The target is a YdhG-like domain-containing protein from Bacillota.

Target sequence: MTIQSYINHGEGAFKEQYTLLFNAIQSSIPDGFELVMQYNMPSFVVPLSLYPKGYRGDPTVPLPFISLGYQKHHIGFYHMGIYAQPEILSWFESSYQQSVPTKLNMGKSCIRFTKNTEIPIQLIQDLVAKITPDDWIEIYENS

Starting minibinder: ETALVREFRRVLERARGGDPDDLRRARRLYMQLDDDEFAQVERDLDDTFSEEGRPPLSMYIESPYMEEDDVDRILAQ

Predicted complex (target, then binder):
């Protein structure tokens, strides 16, 4: 399944939310990340050309950073680095509380957006822009 | 709490050990939950472990687009 085919597979409010989020992430993510199909969903990764060691020492698997998925009951936004940076996590949680009337639905590495959730697009863009590929490599290796 | 929610919670607790069959069963039950039932269990999924730089097991459980054999690929990564 191609990236565009995946995006178009959704329906209704979730397709609107997904498309809005995907465009926001793609326009804000620092240069050097590559968009691929990983985990059966659109994913932004550190390409093997930049990080040849690969994910968990596998030189055939690029280091994952962000994935965006249609899940059964929500849009899943997966950010692999947010919990590794306490300052970013604290800033994001505080900013979310100020921007959105509904509570943040967040697990480890995952933010869930249900169909009744207003998505703070600018805040997501600000989050996505904070970590470059070189930053993520350093965070990943030191964790 | 419905009988489905109760069964899902029981299977999810077993699945935290990473057993592929428990994960497949948890996913199959998850796909039967309606929105109200999902709202009851969403915090239980917050406790699904995740390692640094590794996607959470809830990514598999929550996805309608993964096949049952995809769990083996996620666990191998």
């Amino acid at each position: 399944m191609t990236i565009q085919s995946y995006i178009n597979h959704g329906e209704g409010a979730f397709k609107e939310q997904y498309t809005l989020l995907f465009n926001a992430i793609q326009s804000s993510i620092p240069d050097g990340f590559e968009l691929v199909m990983q985990y059966n969903m659109p994913s932004f990764v550190v390409p093997l050309s930049l990080y040849p060691k690969g994910y968990r020492g596998d030189p055939t698997v690029p280091l994952p950073f962000i994935s965006l998925g249609y899940q059964k009951h929500h849009i899943g936004f997966y950010h692999m680095g947010i919990y590794a940076q306490p300052e970013i996590l604290s800033w994001f949680e505080s900013s979310y509380q100020q921007s959105v009337p509904t509570k943040l639905n967040m697990g480890k590495s995952c933010i869930r957006f249900t169909k009744n959730t207003e998505i703070p697009i600018q805040l997501i863009q600000d989050l996505v822009a904070k970590i470059t590929p070189d930053d993520w490599i350093e965070i990943y290796e030191n964790s | 709490e419905t009988a489905l929610v109760r069964e899902f919670r029981r299977v999810l607790e077993r699945a935290r050990g990473g057993d592929p069959d428990d994960l497949r069963r948890a996913r199959r039950l998850y796909m039967q939950l309606d929105d109200d039932e999902f709202a009851q269990v969403e915090r239980d999924l917050d406790d699904t472990f995740s390692e640094e730089g590794r996607p959470p097991l809830s990514m598999y459980i929550e996805s309608p687009y993964m096949e049952e054999d995809d769990v083996d690929r996620i666990l191998a990564q």

All structures and binding effects described here are computational predictions, with no experimental measurement behind them.

Q: What happens on changing Pro55 to Ile in helix 4 of the starting binder?

A: Predicted affinity increases. Proline touches the target's Tyr39 and Met80, whereas isoleucine touches Met80 and Ser109. A branched hydrophobic side chain may fill this spot better, although several other contacts also shift. This mutant becomes the template, the best design so far, on which further substitutions are made.

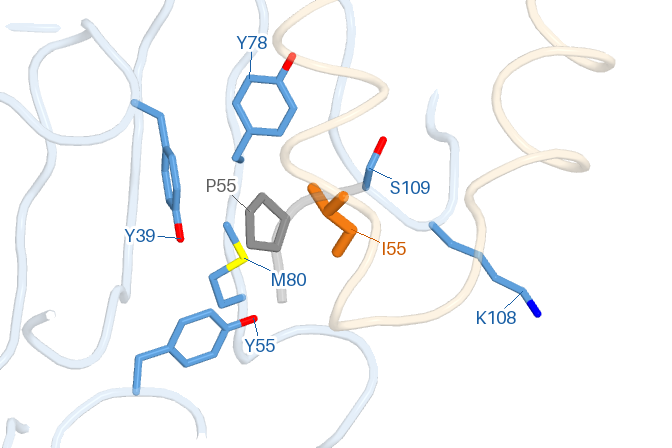
Pro55 to Ile, with the old side chain gray, the new one orange, and target residues including Tyr39, Met80 and Ser109 blue. In every panel, a dashed line is a polar contact in that particular model; some don't hold up in repeat predictions, and the text doesn't count them.

Q: What about Asp34 to Ala, in a binder loop?

A: The substitution is predicted to be neutral. Either residue only grazes target His73, so the carboxylate probably contributes little. The template keeps Asp34.

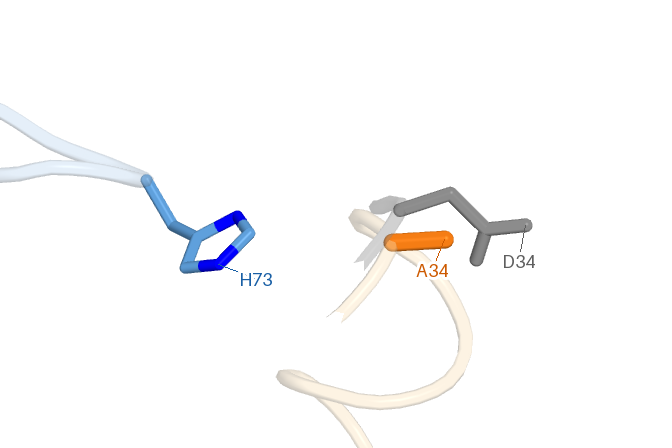
Asp34 to Ala, beside target His73.

Q: How do Glu42 to Gln in helix 3 and Met66 to Phe in a loop fare together?

A: The double mutant outperforms the template in silico and replaces it. Gln42 keeps the hydrogen bond to target Asn105, and Phe66, like methionine, lies against target Tyr39 and Asn40. Binder Asp47 gains a salt bridge to target Lys108, while binder Glu62 loses one to Arg112. Neither substitution can be credited separately.

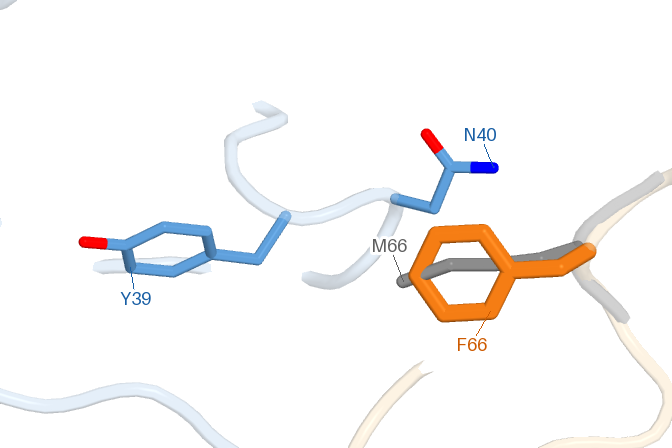
Met66 to Phe, with target Tyr39 and Asn40.

Q: What does Met59 to Arg do in helix 4?

A: Predicted binding is much weaker. Methionine nestles among the target's Tyr39, Met41 and Tyr78, and arginine retains only the latter two. Placing a charge in this largely hydrophobic patch is probably costly.

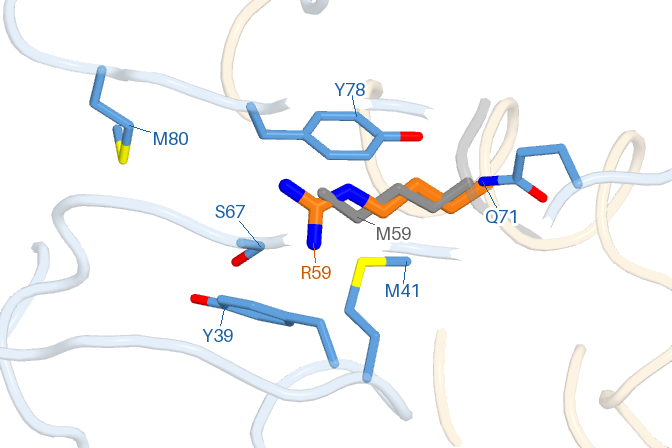
Met59 to Arg, among target Tyr39, Met41 and Tyr78.

Q: And Gln42 to Gly, in helix 3?

A: Predicted affinity decreases sharply. The hydrogen bond to target Asn105 disappears, leaving only a glancing contact with Arg112, and binder Asp47 loses its salt bridge. Glycine's flexibility may also loosen the helix.

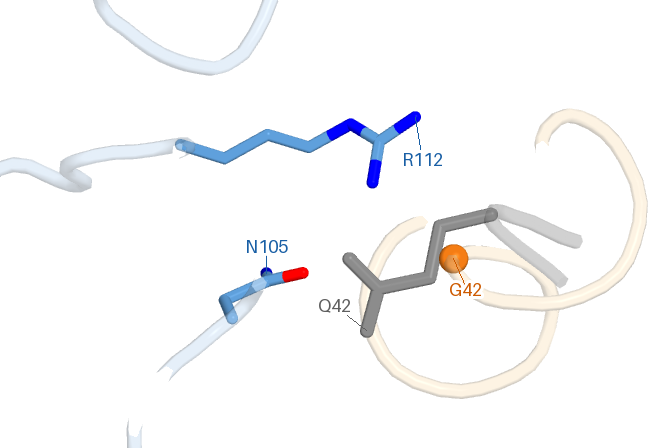
Gln42 to Gly, near target Asn105 and Arg112.

Q: What follows from Phe38 to Gln, also in helix 3?

A: This mutant underperforms in silico by a wide margin. In the template, the phenyl ring rests against the target's His73 and His74. The mutant cannot be placed reliably on the target, so its contacts are unknown, but the result suggests that the ring is an anchor.

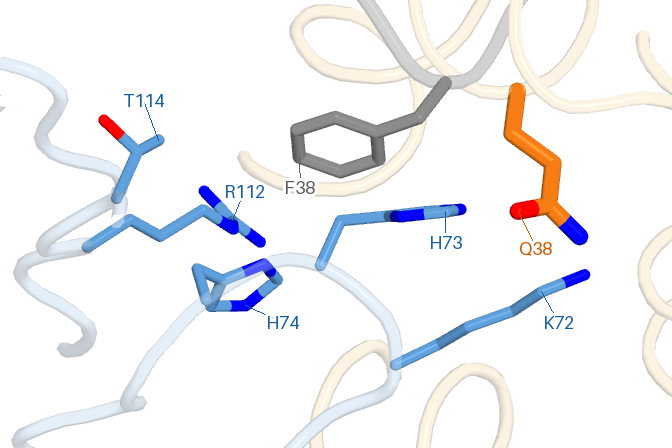
Phe38 to Gln, with target His73, His74 and their neighbours.

Q: How does Glu62 to Asp in helix 4 compare with the template?

A: Predicted affinity is lower. Aspartate preserves the contact with target Gln71 and the backbone-to-backbone hydrogen bond with Lys72, and even adds a hydrogen bond to His74. These contacts do not explain the decline.

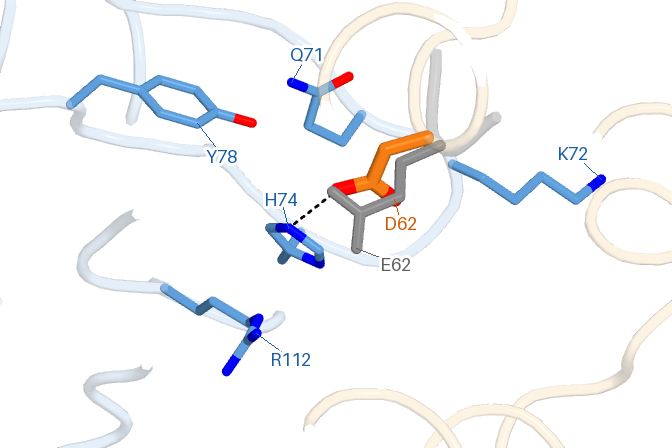
Glu62 to Asp, near target Gln71, Lys72 and His74.

Q: What is the effect of Ser50 to Met, in the loop after helix 3?

A: It is predicted to be deleterious. Both side chains touch target Lys108, but the mutant lacks the salt bridge between that lysine and binder Asp47. The bulkier methionine may disturb the pairing.

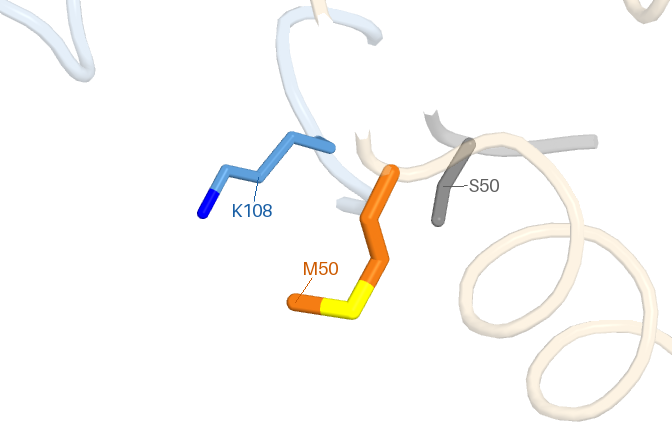
Ser50 to Met, beside target Lys108.

Q: What about Asp35 to Glu, in helix 3?

A: Predicted binding is weaker. The longer side chain trades a hydrogen bond with target His73 for a salt bridge with Lys115, and binder Asp47 loses its pairing with Lys108. Since the charge is unchanged, aspartate's shorter reach seems to suit this site better.

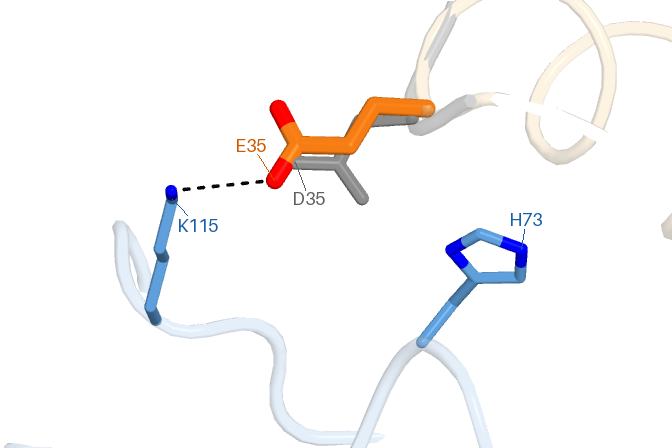
Asp35 to Glu, with target His73 and Lys115.

Q: How does Tyr30 to Trp fare in helix 2?

A: Predicted affinity is far lower. Tyrosine leans on both Lys72 and His73 of the target. Tryptophan stays against His73 and adds a backbone hydrogen bond there, but gives up Lys72. The larger ring may fit this target loop poorly and shift the binder, as contacts also change at binder positions 38, 47 and 55.

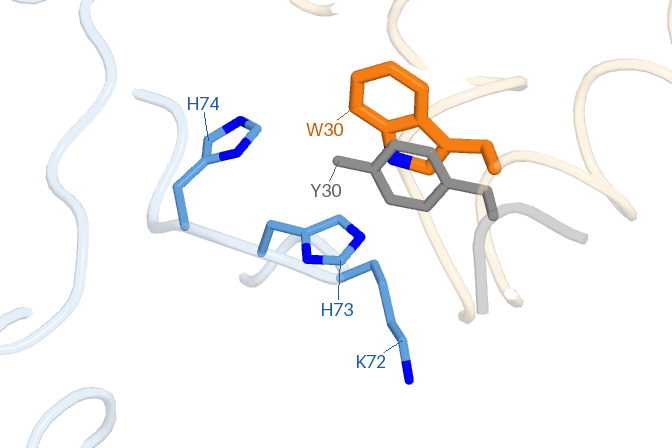
Tyr30 to Trp, alongside target Lys72, His73 and His74.

Q: And Met31 to Gln, next along that helix?

A: The mutant underperforms the template in silico. Methionine's packing against target Lys72 gives way to a backbone hydrogen bond with the same residue. Lysine has a long hydrocarbon stem, which plausibly prefers a nonpolar neighbour to an amide.

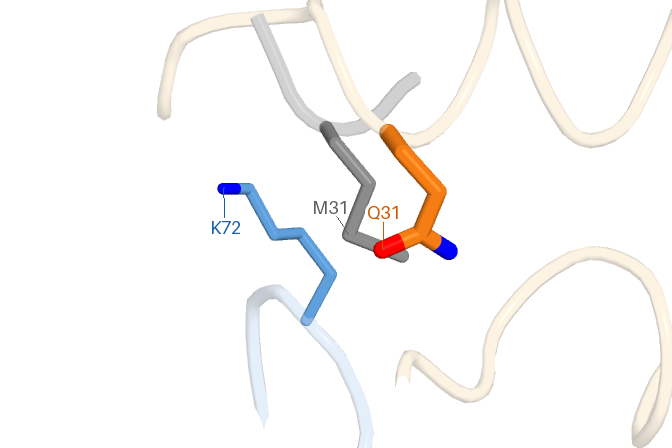
Met31 to Gln, beside target Lys72.

Q: What does Phe38 to Tyr do in helix 3?

A: Predicted affinity decreases. The ring still meets target His73 and His74, and gains a hydrogen bond to His74. That bond may not repay the cost of accommodating a hydroxyl and stripping away its water. The loss is smaller than with glutamine, consistent with a preference for a nonpolar ring.

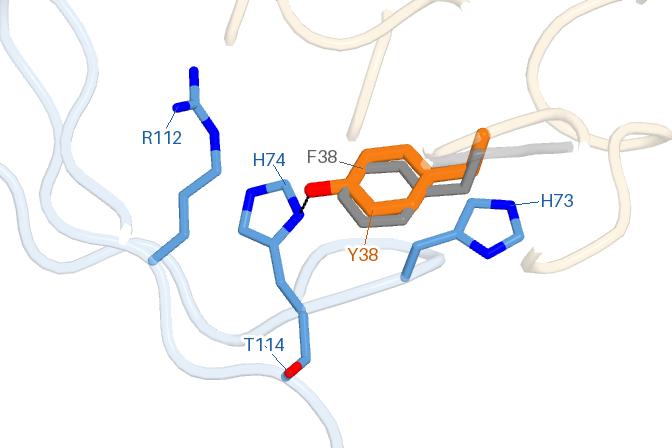
Phe38 to Tyr, with target His73, His74, Arg112 and Thr114.

Q: What comes of pairing Gln42 to Ala in helix 3 with Arg73 to Glu in helix 5?

A: The pair is predicted to be deleterious. Ala42 loses the hydrogen bond to target Asn105. Binder Arg73 hydrogen-bonds to target Asn40, whereas glutamate finds no lasting partner. Either loss could matter, and their effects cannot be separated, though the glycine mutant also points to a useful side chain at position 42.

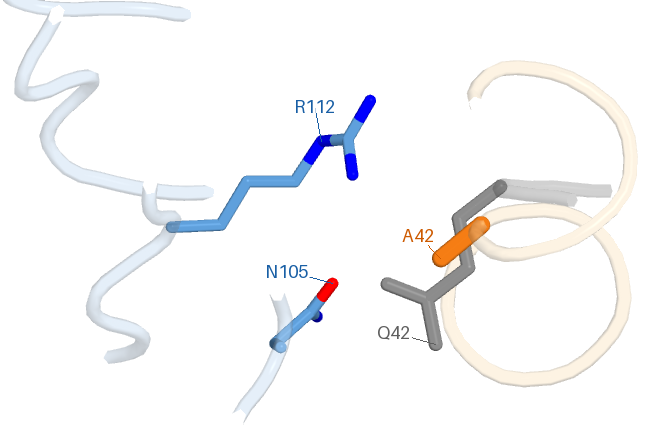
Gln42 to Ala, near target Asn105 and Arg112.

Q: What happens with Glu62 to Gln, in helix 4?

A: Predicted binding is about the same, and the template keeps glutamate. Glutamine holds on to target Gln71 and the Lys72 backbone and adds a hydrogen bond to His74, while binder Ser63 loses its backbone hydrogen bond to Gln71. Taken with the aspartate mutant, this suggests that length matters more here than charge.

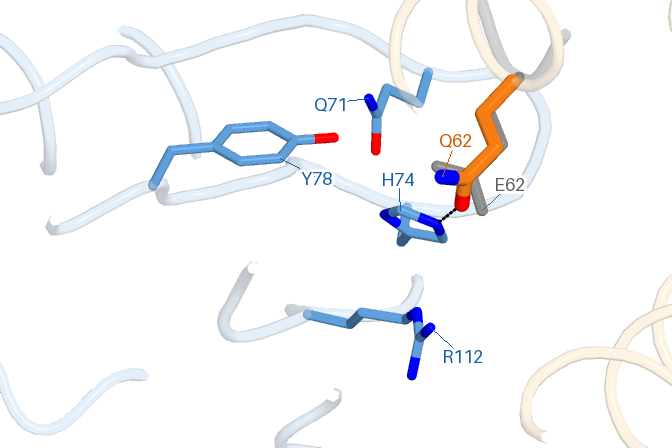
Glu62 to Gln, among target Gln71, His74, Tyr78 and Arg112.

Q: How does Met59 to Phe fare in the same helix?

A: It is predicted to be strongly deleterious. Phenylalanine touches target Tyr39 and Tyr78 but exchanges Met41 for Ser67, and nearby binder Ile55 loses contact with Tyr78 and Ser109. Given the arginine result as well, this site appears to need methionine's combination of a slim, flexible shape and nonpolar character.

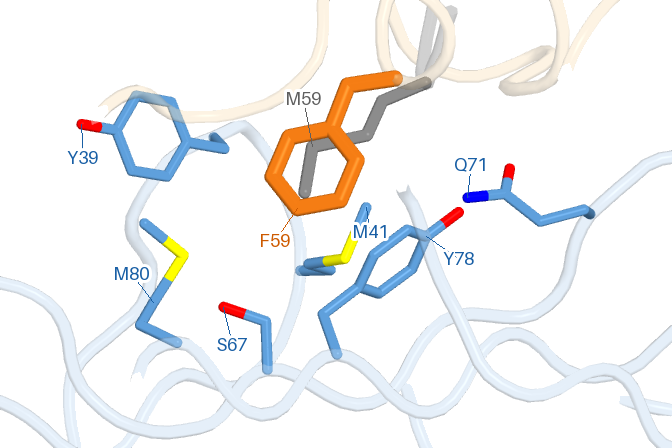
Met59 to Phe, among target Tyr39, Met41, Ser67 and Tyr78.

Q: What about Pro56 to Glu, in helix 4?

A: Predicted binding is stronger, and the mutant becomes the template. Both residues sit against target Tyr39, so the contacts offer no clear explanation. Glutamate may simply suit the local helical backbone better than the more constrained proline.

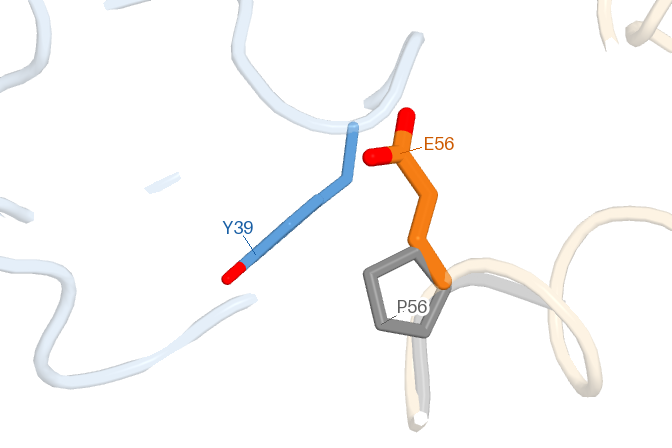
Pro56 to Glu, beside target Tyr39.

The best design overall carries Glu42 to Gln, Pro55 to Ile, Pro56 to Glu and Met66 to Phe, and its predicted binding is far stronger than that of the starting binder.

Final sequence: ETALVREFRRVLERARGGDPDDLRRARRLYMQLDDDEFAQVQRDLDDTFSEEGRIELSMYIESPYFEEDDVDRILAQ

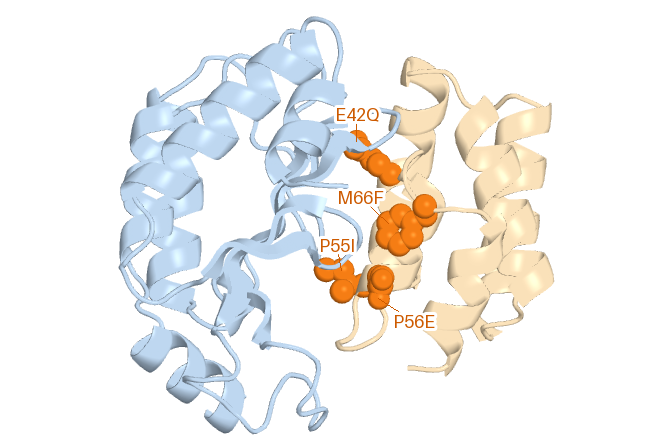
The final complex, with the target pale blue, the binder pale orange, and side chains that differ from the start shown as orange spheres.

Against this target, the predictions favor a close fit at two patches. The target stretch from Gln71 to His74 is best met by binder Tyr30, a nonpolar Met31, a short acidic Asp35 and the plain aromatic ring of Phe38. Binder position 62 adds a backbone hydrogen bond there and accepts either glutamate or glutamine. The hydrophobic patch of target Tyr39, Met41, Tyr78 and Met80 favors a flexible Met59 and a branched Ile55, with glutamate preferred to proline at position 56.

Around these patches, the favored design keeps polar links from binder Gln42 to target Asn105, from Asp46 to Arg112 and from Asp47 to Lys108, although those two aspartates are never varied. The predictions argue against a larger ring at binder position 30, added polarity at 31 or 38, a longer acid at 35, glycine at 42, methionine at 50, arginine or phenylalanine at 59, and a shorter side chain at 62. An extra hydrogen bond or salt bridge does not by itself raise predicted affinity, and side-chain shape appears to count for more.